User: One arginine stands out on this target, on a helix where a valine and a histidine are its neighbours at the site. What would a nanobody need in order to sit against it? The target is adenosylcobinamide kinase from Clostridia, possibly one domain of it.
Target sequence: MGKSILITGGARSGKSRLAENFMKDLSGPVLYLATAKVCDDEMRLRVEKHRQSRPACWDTIEAYRGLGKIISEKGSDYKGILLDCITIMVTNLLFDFPEMQRDEFSSESVEKAEEAIMAEVKDLIDGIASSPATVIMVTNELGSGVVPEYPIARAFRDIAGRVNQYLASQVDEVYLTVCGLPLRLK
Starting nanobody, numbered straight along the chain: QVQLVESGGGLVQAGGSLRLSCAVSGRSSRPYAMGWFRQAPGKEREFVATIQVLLNEPLYADSVKGRFTISRDTAKNMVFLQMNSLKIEDTALYYCAVVEYLISDEPPLAEDVDYWGQGTQVTVSS

Backbone model:
Amino acid sequence: MGKSILITGGARSGKSRLAENFMKDLSGPVLYLATAKVCDDEMRLRVEKHRQSRPACWDTIEAYRGLGKIISEKGSDYKGILLDCITIMVTNLLFDFPEMQRDEFSSESVEKAEEAIMAEVKDLIDGIASSPATVIMVTNELGSGVVPEYPIARAFRDIAGRVNQYLASQVDEVYLTVCGLPLRLK
Amino acid sequence: QVQLVESGGGLVQAGGSLRLSCAVSGRSSRPYAMGWFRQAPGKEREFVATIQVLLNEPLYADSVKGRFTISRDTAKNMVFLQMNSLKIEDTALYYCAVVEYLISDEPPLAEDVDYWGQGTQVTVSS
């Protein structure tokens, strides 16, 4: 079984750089899981442009669903798998619910969305557990920000916060990046 | 289908303030980020500020941090840029931008923008 790592922090905190450095230190093939929603070739080009800071030899898969299955099926082919990022995965899953794209939505709609998102996250953890690859997941720190002033952002913060807490409870190591510096939490 | 109309540009003395507004019309089903870019004469468009809808977290270019504030009015589907302590270097054509598909939590590249406004001129004089 490979090691599992969660890296959290704010934007520009250094979390992606830390993840990339950990992956480079593995000295083997790496799979980059980009959780962007790719609808066509133009979107794939955007993902590729953002990828250019990464080693060209890393393979890339774009997906925000079925990640546990991907990791379980591909894990023996790679030394490491870098999932970038949980925040965007949750964003894409949430907006796949049409009710979440409206100005007003019910608490039942939020609960239904969260149940589906948590099911996907639990499947992700199961896939990681069945894989020999080292898996690193990048996410955003949400607990120290300004309270959101509008409903969809508040719903997102609550769901993503619970997702991050669950992931942190399940992985081997957790890091917080602040000002480009890593702090090991677990 | 989605149109962005900027307003609030103009001529202002250095040290002064301006507030840019962007009205978003049409239907965007998933605006993940809204924000502002600018283009000075002879230069490429550069990032100024965005606010990611779900993170409710503004991001600013280093050159404007502490002086500019981005905000939204979700009921009116508007985004604003409050520009204080304006400098001559802030002179540019300012563009409203909407990003529907997030690639990362870093500031968006110009290539990531799905919809652009026509721009509003800000000129800062000494």
């Amino acid at each position: 079984m490979g090691k599992s790592i969660l890296i959290t922090g704010g934007a520009r905190s250094g979390k992606s750089r830390l993840a990339e450095n950990f992956m480079k230190d593995l000295s083997g093939p790496v799979l980059y899981l980009a959780t962007a929603k790719v609808c066509d070739d133009e979107m794939r080009l955007r993902v590729e442009k953002h990828r250019q800071s990464r080693p060209a030899c890393w393979d890339t898969i774009e997906a925000y669903r079925g990640l546990g299955k991907i990791i379980s099926e591909k894990g023996s082919d790679y030394k490491g798998i870098l999932l970038d990022c949980i925040t965007i995965m949750v964003t894409n899953l949430l907006f796949d619910f049409p009710e979440m794209q409206r100005d007003e939505f019910s608490s039942e709609s939020v609960e239904k969305a969260e149940e589906a998102i948590m099911a996907e996250v639990k499947d992700l953890i199961d896939g990681i557990a069945s894989s020999p690859a080292t898996v690193i997941m990048v996410t955003n720190e949400l607990g120290s920000g300004v309270v959101p002033e509008y409903p969809i952002a508040r719903a997102f913060r609550d769901i993503a916060g619970r997702v991050n807490q669950y992931l942190a409870s399940q992985v081997d190591e957790v890091y917080l990046t602040v000002c480009g510096l890593p702090l090991r939490l677990k | 289908q989605v149109q962005l109309v900027e307003s609030g540009g103009g001529l202002v003395q250095a040290g002064g303030s301006l507030r840019l507004s962007c009205a978003v019309s049409g239907r965007s089903s998933r605006p993940y980020a809204m924000g502002w870019f600018r283009q000075a004469p002879g230069k490429e468009r550069e990032f100024v500020a965005t606010i990611q809808v779900l993170l409710n977290e503004p991001l600013y270019a280093d050159s404007v941090k502490g002086r500019f504030t981005i905000s939204r009015d979700t009921a009116k589907n508007m985004v604003f840029l409050q520009m204080n302590s304006l400098k001559i270097e802030d002179t540019a054509l300012y563009y409203c931008a909407v990003v529907e598909y997030l690639i990362s939590d870093e500031p968006p590249l110009a290539e990531d923008v799905d919809y652009w406004g026509q721009g509003t001129q800000v000129t800062v004089s000494s």

Advisor: That arginine is the target's R46, and its neighbours are V47 and H50. In the starting model, the binder's D114 forms a salt bridge with R46, while I103 packs against all three. Both belong to CDR3, which also reaches the target's K15 and N140 through D105. CDR1 and CDR2 cover a greasier patch around the target's T91, F95, I152 and F156. Everything here, structures and outcomes alike, is a computed expectation about binding; none of it has been measured.

User: Take a variant with Y32L in CDR1 and Y101L in CDR3. How does it compare with the start?

Advisor: It comes out level in the prediction, so the start remains the current lead. Y32 packs on the target's T91 and F95 and hydrogen-bonds to N92; L32 keeps only F95. Y101 packs on K37 and M43, and L101 keeps M43. Leucine has no hydroxyl, which probably explains the lost hydrogen bond, yet the greasy contacts that remain seem to be enough.

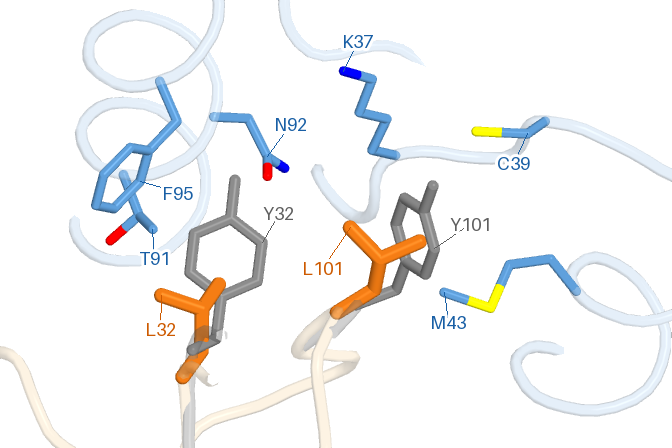
Y32L and Y101L near the target's T91, N92, F95, K37 and M43, with old side chains in gray, new ones in orange and target residues in blue. Only one of the repeated predictions is pictured each time, with dashes for its possible hydrogen bonds; only those that persist from model to model count as bonds in the text.

User: Next, Y101I together with I103W, both in CDR3?

Advisor: Again there is no real predicted difference, and the lead stays. I101 swaps K37 and M43 for the target's I88. W103 holds on to H50 but gives up R46 and V47. The whole binder also settles in a slightly different position, and D105 loses its hydrogen bond to N140, so the level result can't be pinned on either side chain.

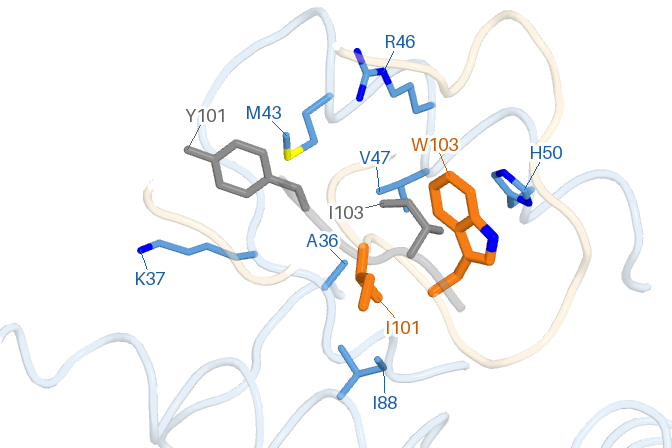
Y101I and I103W beside the target's K37, M43, R46, V47, H50 and I88.

User: What about D105T with L109F, also in CDR3?

Advisor: This variant comes out plainly ahead in the prediction, and both changes are carried forward. D105 had a salt bridge with the target's K15 and a hydrogen bond to N140. T105 drops the first, keeps the second, and packs on T87, I88 and N140. Next to it, the binder's E106 now forms a salt bridge with K15. L109 touched H50; F109 covers both H50 and K49. The larger aromatic ring likely offers more contact surface, but the two changes came together, so their shares are unknown.

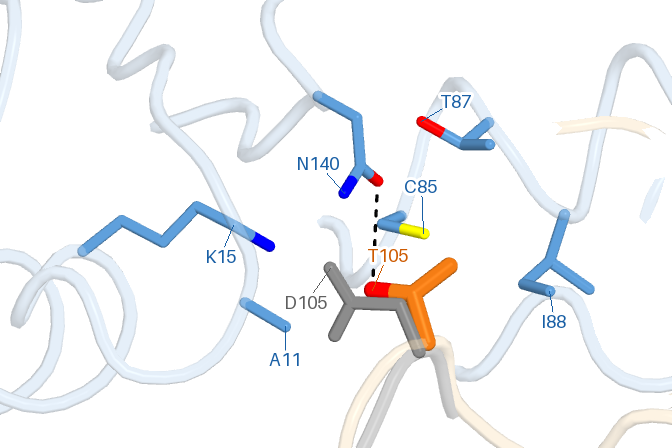
D105T near the target's K15, T87, I88 and N140.

User: From that lead, S29R in CDR1 and V99I at the start of CDR3?

Advisor: The predicted effect is positive, a plain gain, and both changes join the lead. The contacts don't really explain it. S29 only grazed the target's Q101, and R29 ends up near K37, a like charge that should not help. Position 99 has no lasting contact with the target before or after. Elsewhere, R30 gains a hydrogen bond from its backbone to Q101, and L102 now packs on T91.

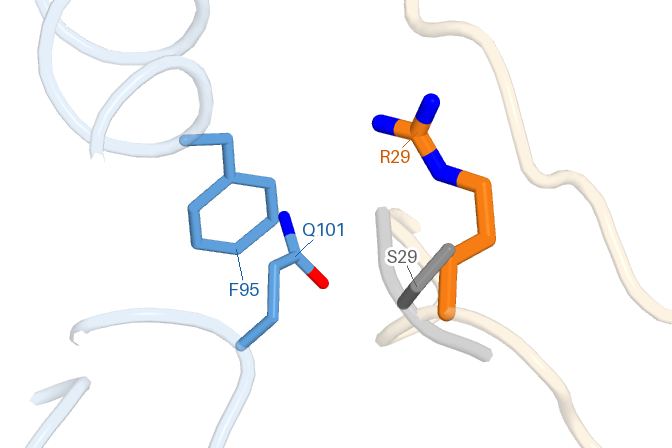
S29R near the target's F95 and Q101.

User: Now T105R with P108D in CDR3?

Advisor: That one falls plainly behind in the prediction, and the lead is unchanged. T105 packs on the target's T87 and N140 and hydrogen-bonds to N140. R105 leaves both for S16, E20 and D84, with salt bridges to the two acids, but it also lies close to the target's R54. P108 hardly met H50, whereas D108 pairs with R12, just as the binder's D62 loses its own salt bridge there. The new charge pairs apparently don't repay what was given up, perhaps partly because R105 sits near a like charge.

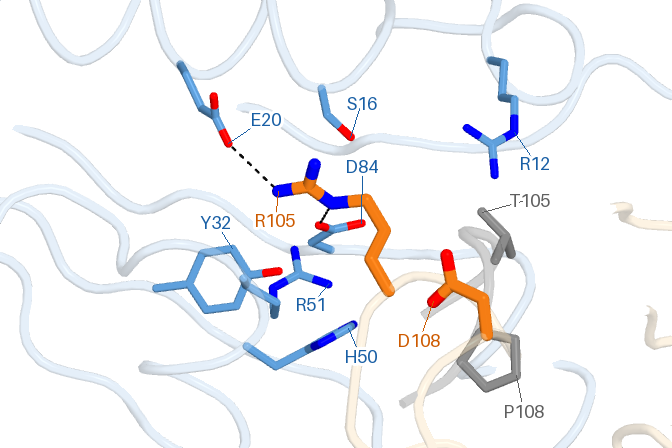
T105R and P108D near the target's R12, S16, E20, H50 and D84, with the old binder laid onto the new pose.

User: And Y32L with T105D, which puts the original aspartate back?

Advisor: The predicted effect is negative, and clearly so; the lead stays. D105 recovers the salt bridge with the target's K15 and keeps the hydrogen bond to N140, but it loses the packing on T87 and comes near D84, another acid. E106 also lets go of R12. L32 packs on T91 and F95, one more residue than Y32 reaches in this lead. The aspartate's closeness to D84 may be part of the cost, though this pairing can't prove it.

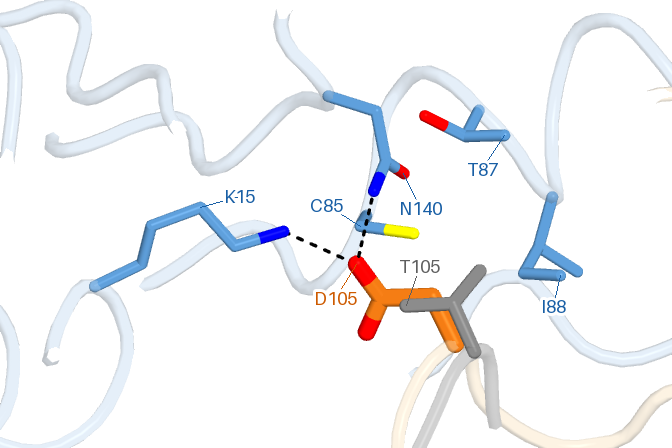
T105D near the target's K15, T87, I88 and N140.

User: How about P31T in CDR1 with Y101S in CDR3?

Advisor: It comes out plainly behind in the prediction, so neither change is kept. P31 only skims the target's F95, and T31 has no steady contact at all. S101 still touches M43, as Y101 did, but serine is small and polar, so it probably gives that methionine less to pack against. Next door, R30 loses hydrogen bonds to Q101 and R102. Which change matters more is open.

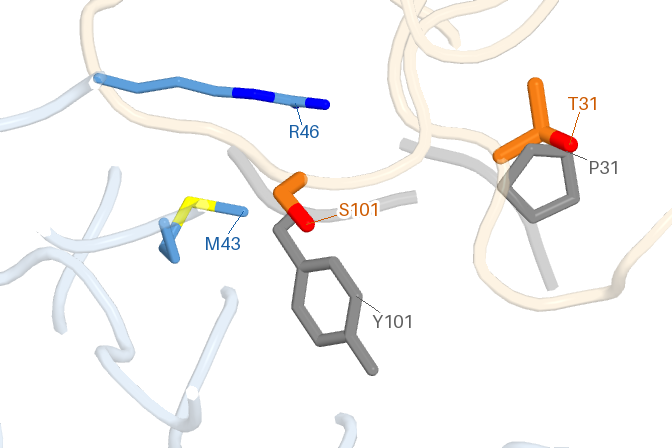
P31T and Y101S, with the target's M43 and R46.

User: Then Y32W with E111D?

Advisor: The two designs are predicted to be about equal, and the lead holds. W32 packs on the target's T91, as Y32 does. D111 keeps both the backbone hydrogen bond to R46 and the salt bridge with K49, losing only some packing on K49. Aspartate carries the same charge on a shorter side chain, which fits the small difference.

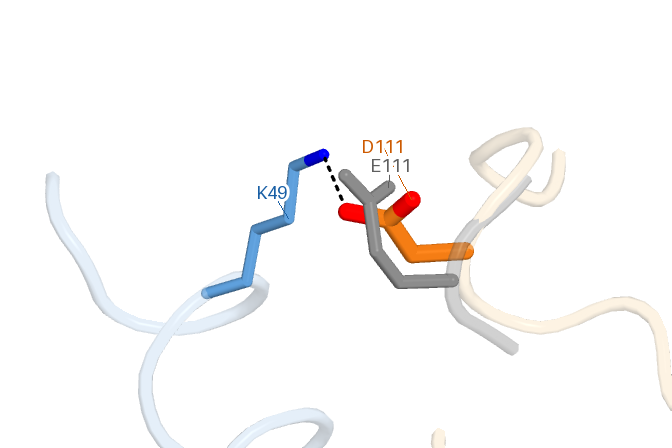
E111D beside the target's K49.

User: R30N in CDR1, again with T105D?

Advisor: This variant is level with the current lead, which stays in place. R30 packs on the target's F95 and I152, and its side chain hydrogen-bonds to the backbone of M100 and R102. N30 drops all of that, but it keeps a backbone hydrogen bond with Q101 and adds one from its side chain. D105 again trades packing on T87 for a salt bridge with K15. So T105D does not always come with a predicted loss; its partner change matters, or the cost is small.

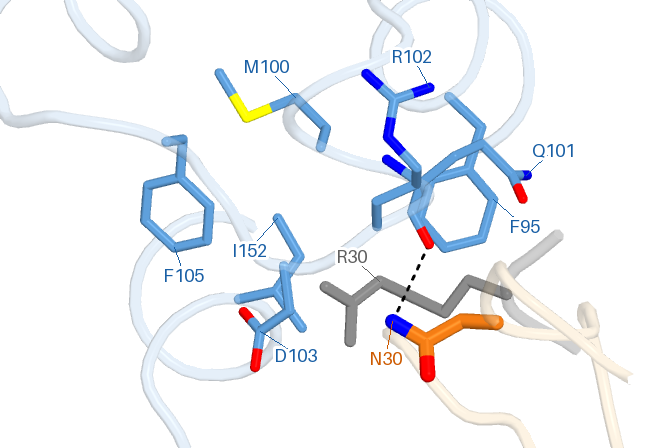
R30N near the target's F95, M100, Q101, R102 and I152.

User: What of I103V with P108K?

Advisor: No meaningful change is predicted, and the lead remains. V103 still packs on the target's R46, V47 and H50, and also meets A36. Valine is a little smaller but just as greasy, which likely suits the same spot. K108, like P108, only brushes H50. The binder's D62 loses its salt bridge with R12, without a visible penalty overall.

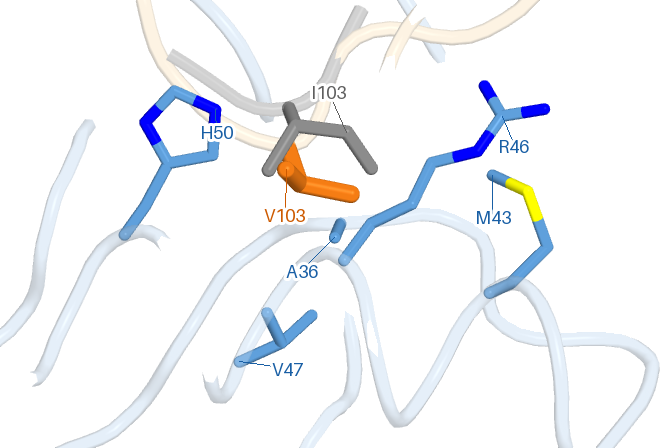
I103V among the target's A36, M43, R46, V47 and H50.

User: Try Q52R in CDR2 and Y101R in CDR3.

Advisor: The variant lands far behind in the prediction, and the lead is kept. Q52 has no steady contact, and R52 merely grazes the target's A11 and N140. R101 still packs on M43 and gains salt bridges with D40 and E42, but it also sits close to R46. A positive charge beside that arginine is a plausible problem, though Q52R came along and may share the blame.

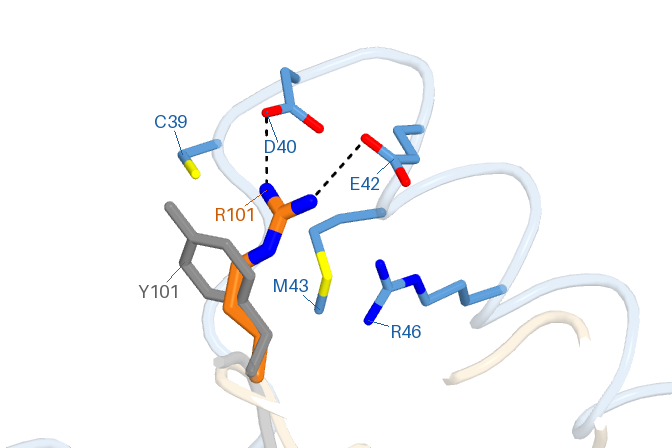
Y101R near the target's D40, E42, M43 and R46.

User: Y101F with D114L, both in CDR3?

Advisor: Here too the predicted effect is strongly negative, and the lead stands. F101 actually gains contacts, packing on the target's K37, C39 and M43. D114 had the salt bridge with R46, and L114 barely meets that residue. Leucine cannot pair with a charge, so the lost salt bridge is the likelier cause, but no variant tests D114L alone.

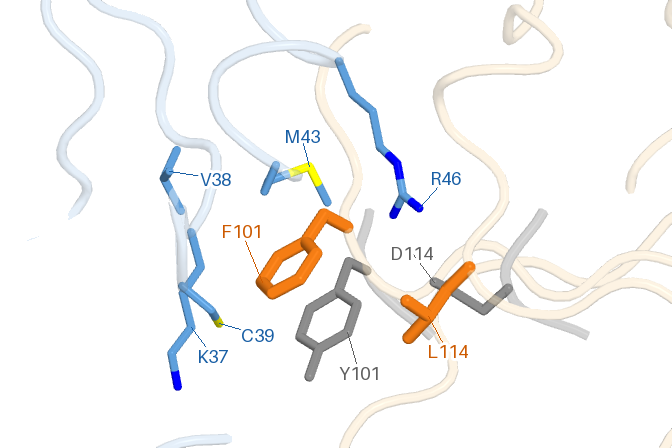
Y101F and D114L near the target's K37, C39, M43 and R46.

User: P31L and Y32A, side by side in CDR1?

Advisor: They leave the prediction about where it was, and the lead does not move. L31 skims the target's F95 just as P31 does. A32 is too small to hold the contact Y32 had with T91, and nothing steady replaces it. R30 picks up a hydrogen bond to N92 while losing those to M100 and Q101. Position 32 seems to carry little of the interface in this lead.

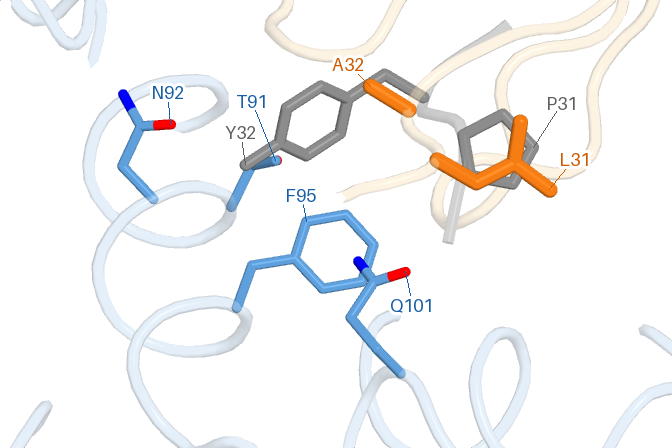
P31L and Y32A near the target's T91, N92, F95 and Q101.

User: R30L with Y32W?

Advisor: Level once more, so the lead stays. L30 gives up R30's contacts with the target's F95, I152, M100 and R102. It keeps a backbone hydrogen bond with Q101 and packs on Q101, D103 and Y150. W32 only grazes T91. A greasy side chain at position 30 appears able to stand in for the arginine's polar contacts.

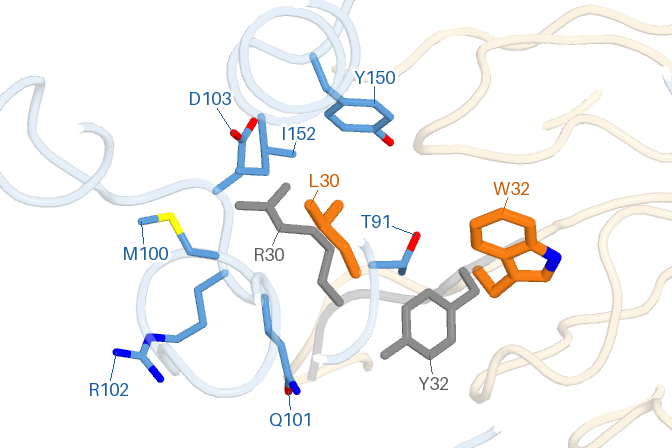
R30L and Y32W near the target's T91, Q101, R102, D103, Y150 and I152.

User: L54D in CDR2 with P107Y in CDR3?

Advisor: It drops far behind in the prediction, and the lead is kept. L54 packs on the target's T91, F95, I152 and F156, and P107 packs on R12. For the variant, the model settles on no reliable placement, so there are no new contacts to read. An acid facing that greasy patch is a likely cause, but P107Y can't be cleared.

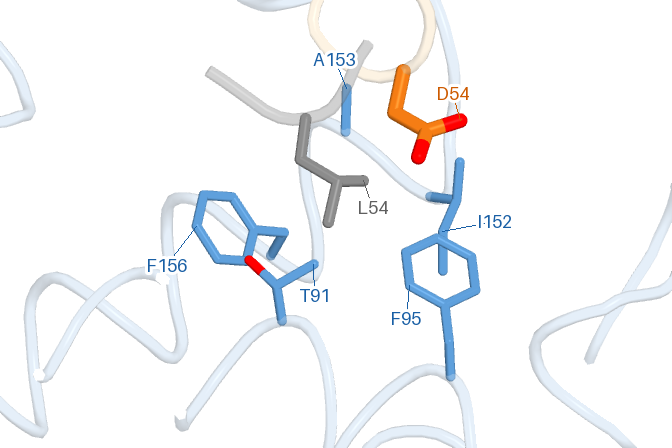
L54D facing the target's T91, F95, I152, A153 and F156.

User: I103R with F109V in CDR3?

Advisor: Another large predicted loss, and neither change is kept. I103 packs on the target's R46, V47 and H50; R103 leaves them and only brushes A36, K37 and C39. F109 packs on K49 and H50, while V109 has no steady contact. Arginine is a poor match for a spot with positive charges nearby, and the smaller valine probably reaches less, but the two effects can't be separated.

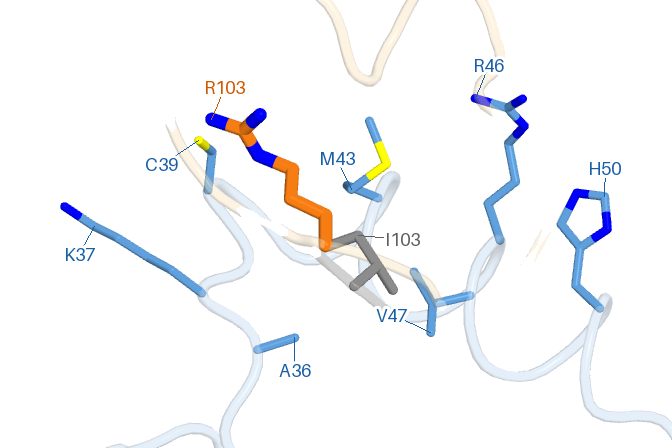
I103R near the target's A36, K37, R46, V47 and H50.

User: And R30V with Y32L in CDR1?

Advisor: This one comes out plainly ahead in the prediction, and both changes enter the lead. V30 keeps a backbone hydrogen bond with the target's Q101 and packs on D103, Y150 and I152, in place of R30's contacts with F95, M100 and R102. L32 packs on T91 and F95, where Y32 had only T91. Small greasy side chains probably suit this patch, yet the contacts don't settle why this pair gains when R30L with Y32W was level.

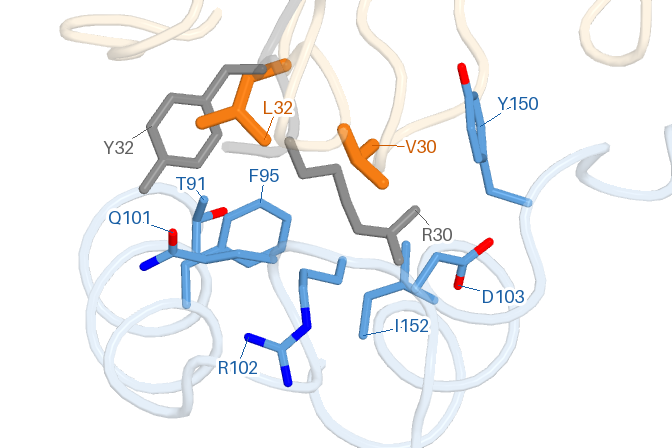
R30V and Y32L near the target's T91, F95, Q101, D103, Y150 and I152.

User: Where does that leave the design?

Advisor: That last variant is the best overall, and it is predicted to be far better than the start. It carries six changes: S29R, R30V, Y32L, V99I, D105T and L109F.
Final nanobody: QVQLVESGGGLVQAGGSLRLSCAVSGRSRVPLAMGWFRQAPGKEREFVATIQVLLNEPLYADSVKGRFTISRDTAKNMVFLQMNSLKIEDTALYYCAVIEYLISTEPPFAEDVDYWGQGTQVTVSS

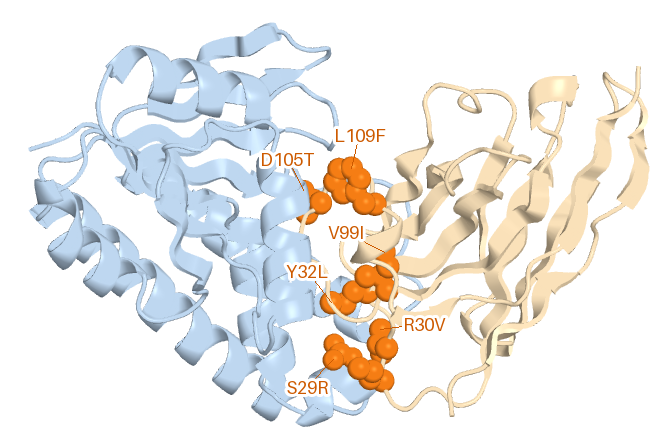
The whole final complex, with the target in pale blue, the binder in pale orange and the side chains that differ from the start as orange spheres.

User: So what does this target want from a binder?

Advisor: The predictions favor greasy side chains in two places. At binder position 54, leucine fills the patch formed by the target's T91, F95, I152 and F156, and the variant with aspartate there fared very badly. At 103, isoleucine or valine suits R46, V47 and H50; tryptophan was tolerated in the starting design, while the variant with arginine fell far behind. Phenylalanine at 109 adds cover over K49 and H50.

Acids belong opposite the target's positive charges: D114 at R46, and E111, or aspartate in its place, at K49. The variant that lost D114 was much worse, though it also carried Y101F. At 105, threonine sits well by T87 and N140. Aspartate there gave mixed results, and arginine came with a loss.

Position 101 accepts leucine or isoleucine in the starting design, but variants with serine or arginine there fell behind. CDR1 is more forgiving: position 32 takes many side chains, and 30 does best as valine alongside L32. The gain that came with S29R and V99I is still unexplained.

What to avoid, then, is an acid in the greasy patch, extra positive charge near R46, and giving up the acid that pairs with it. Most of these changes were tried in pairs, so each lesson is a lead to test singly.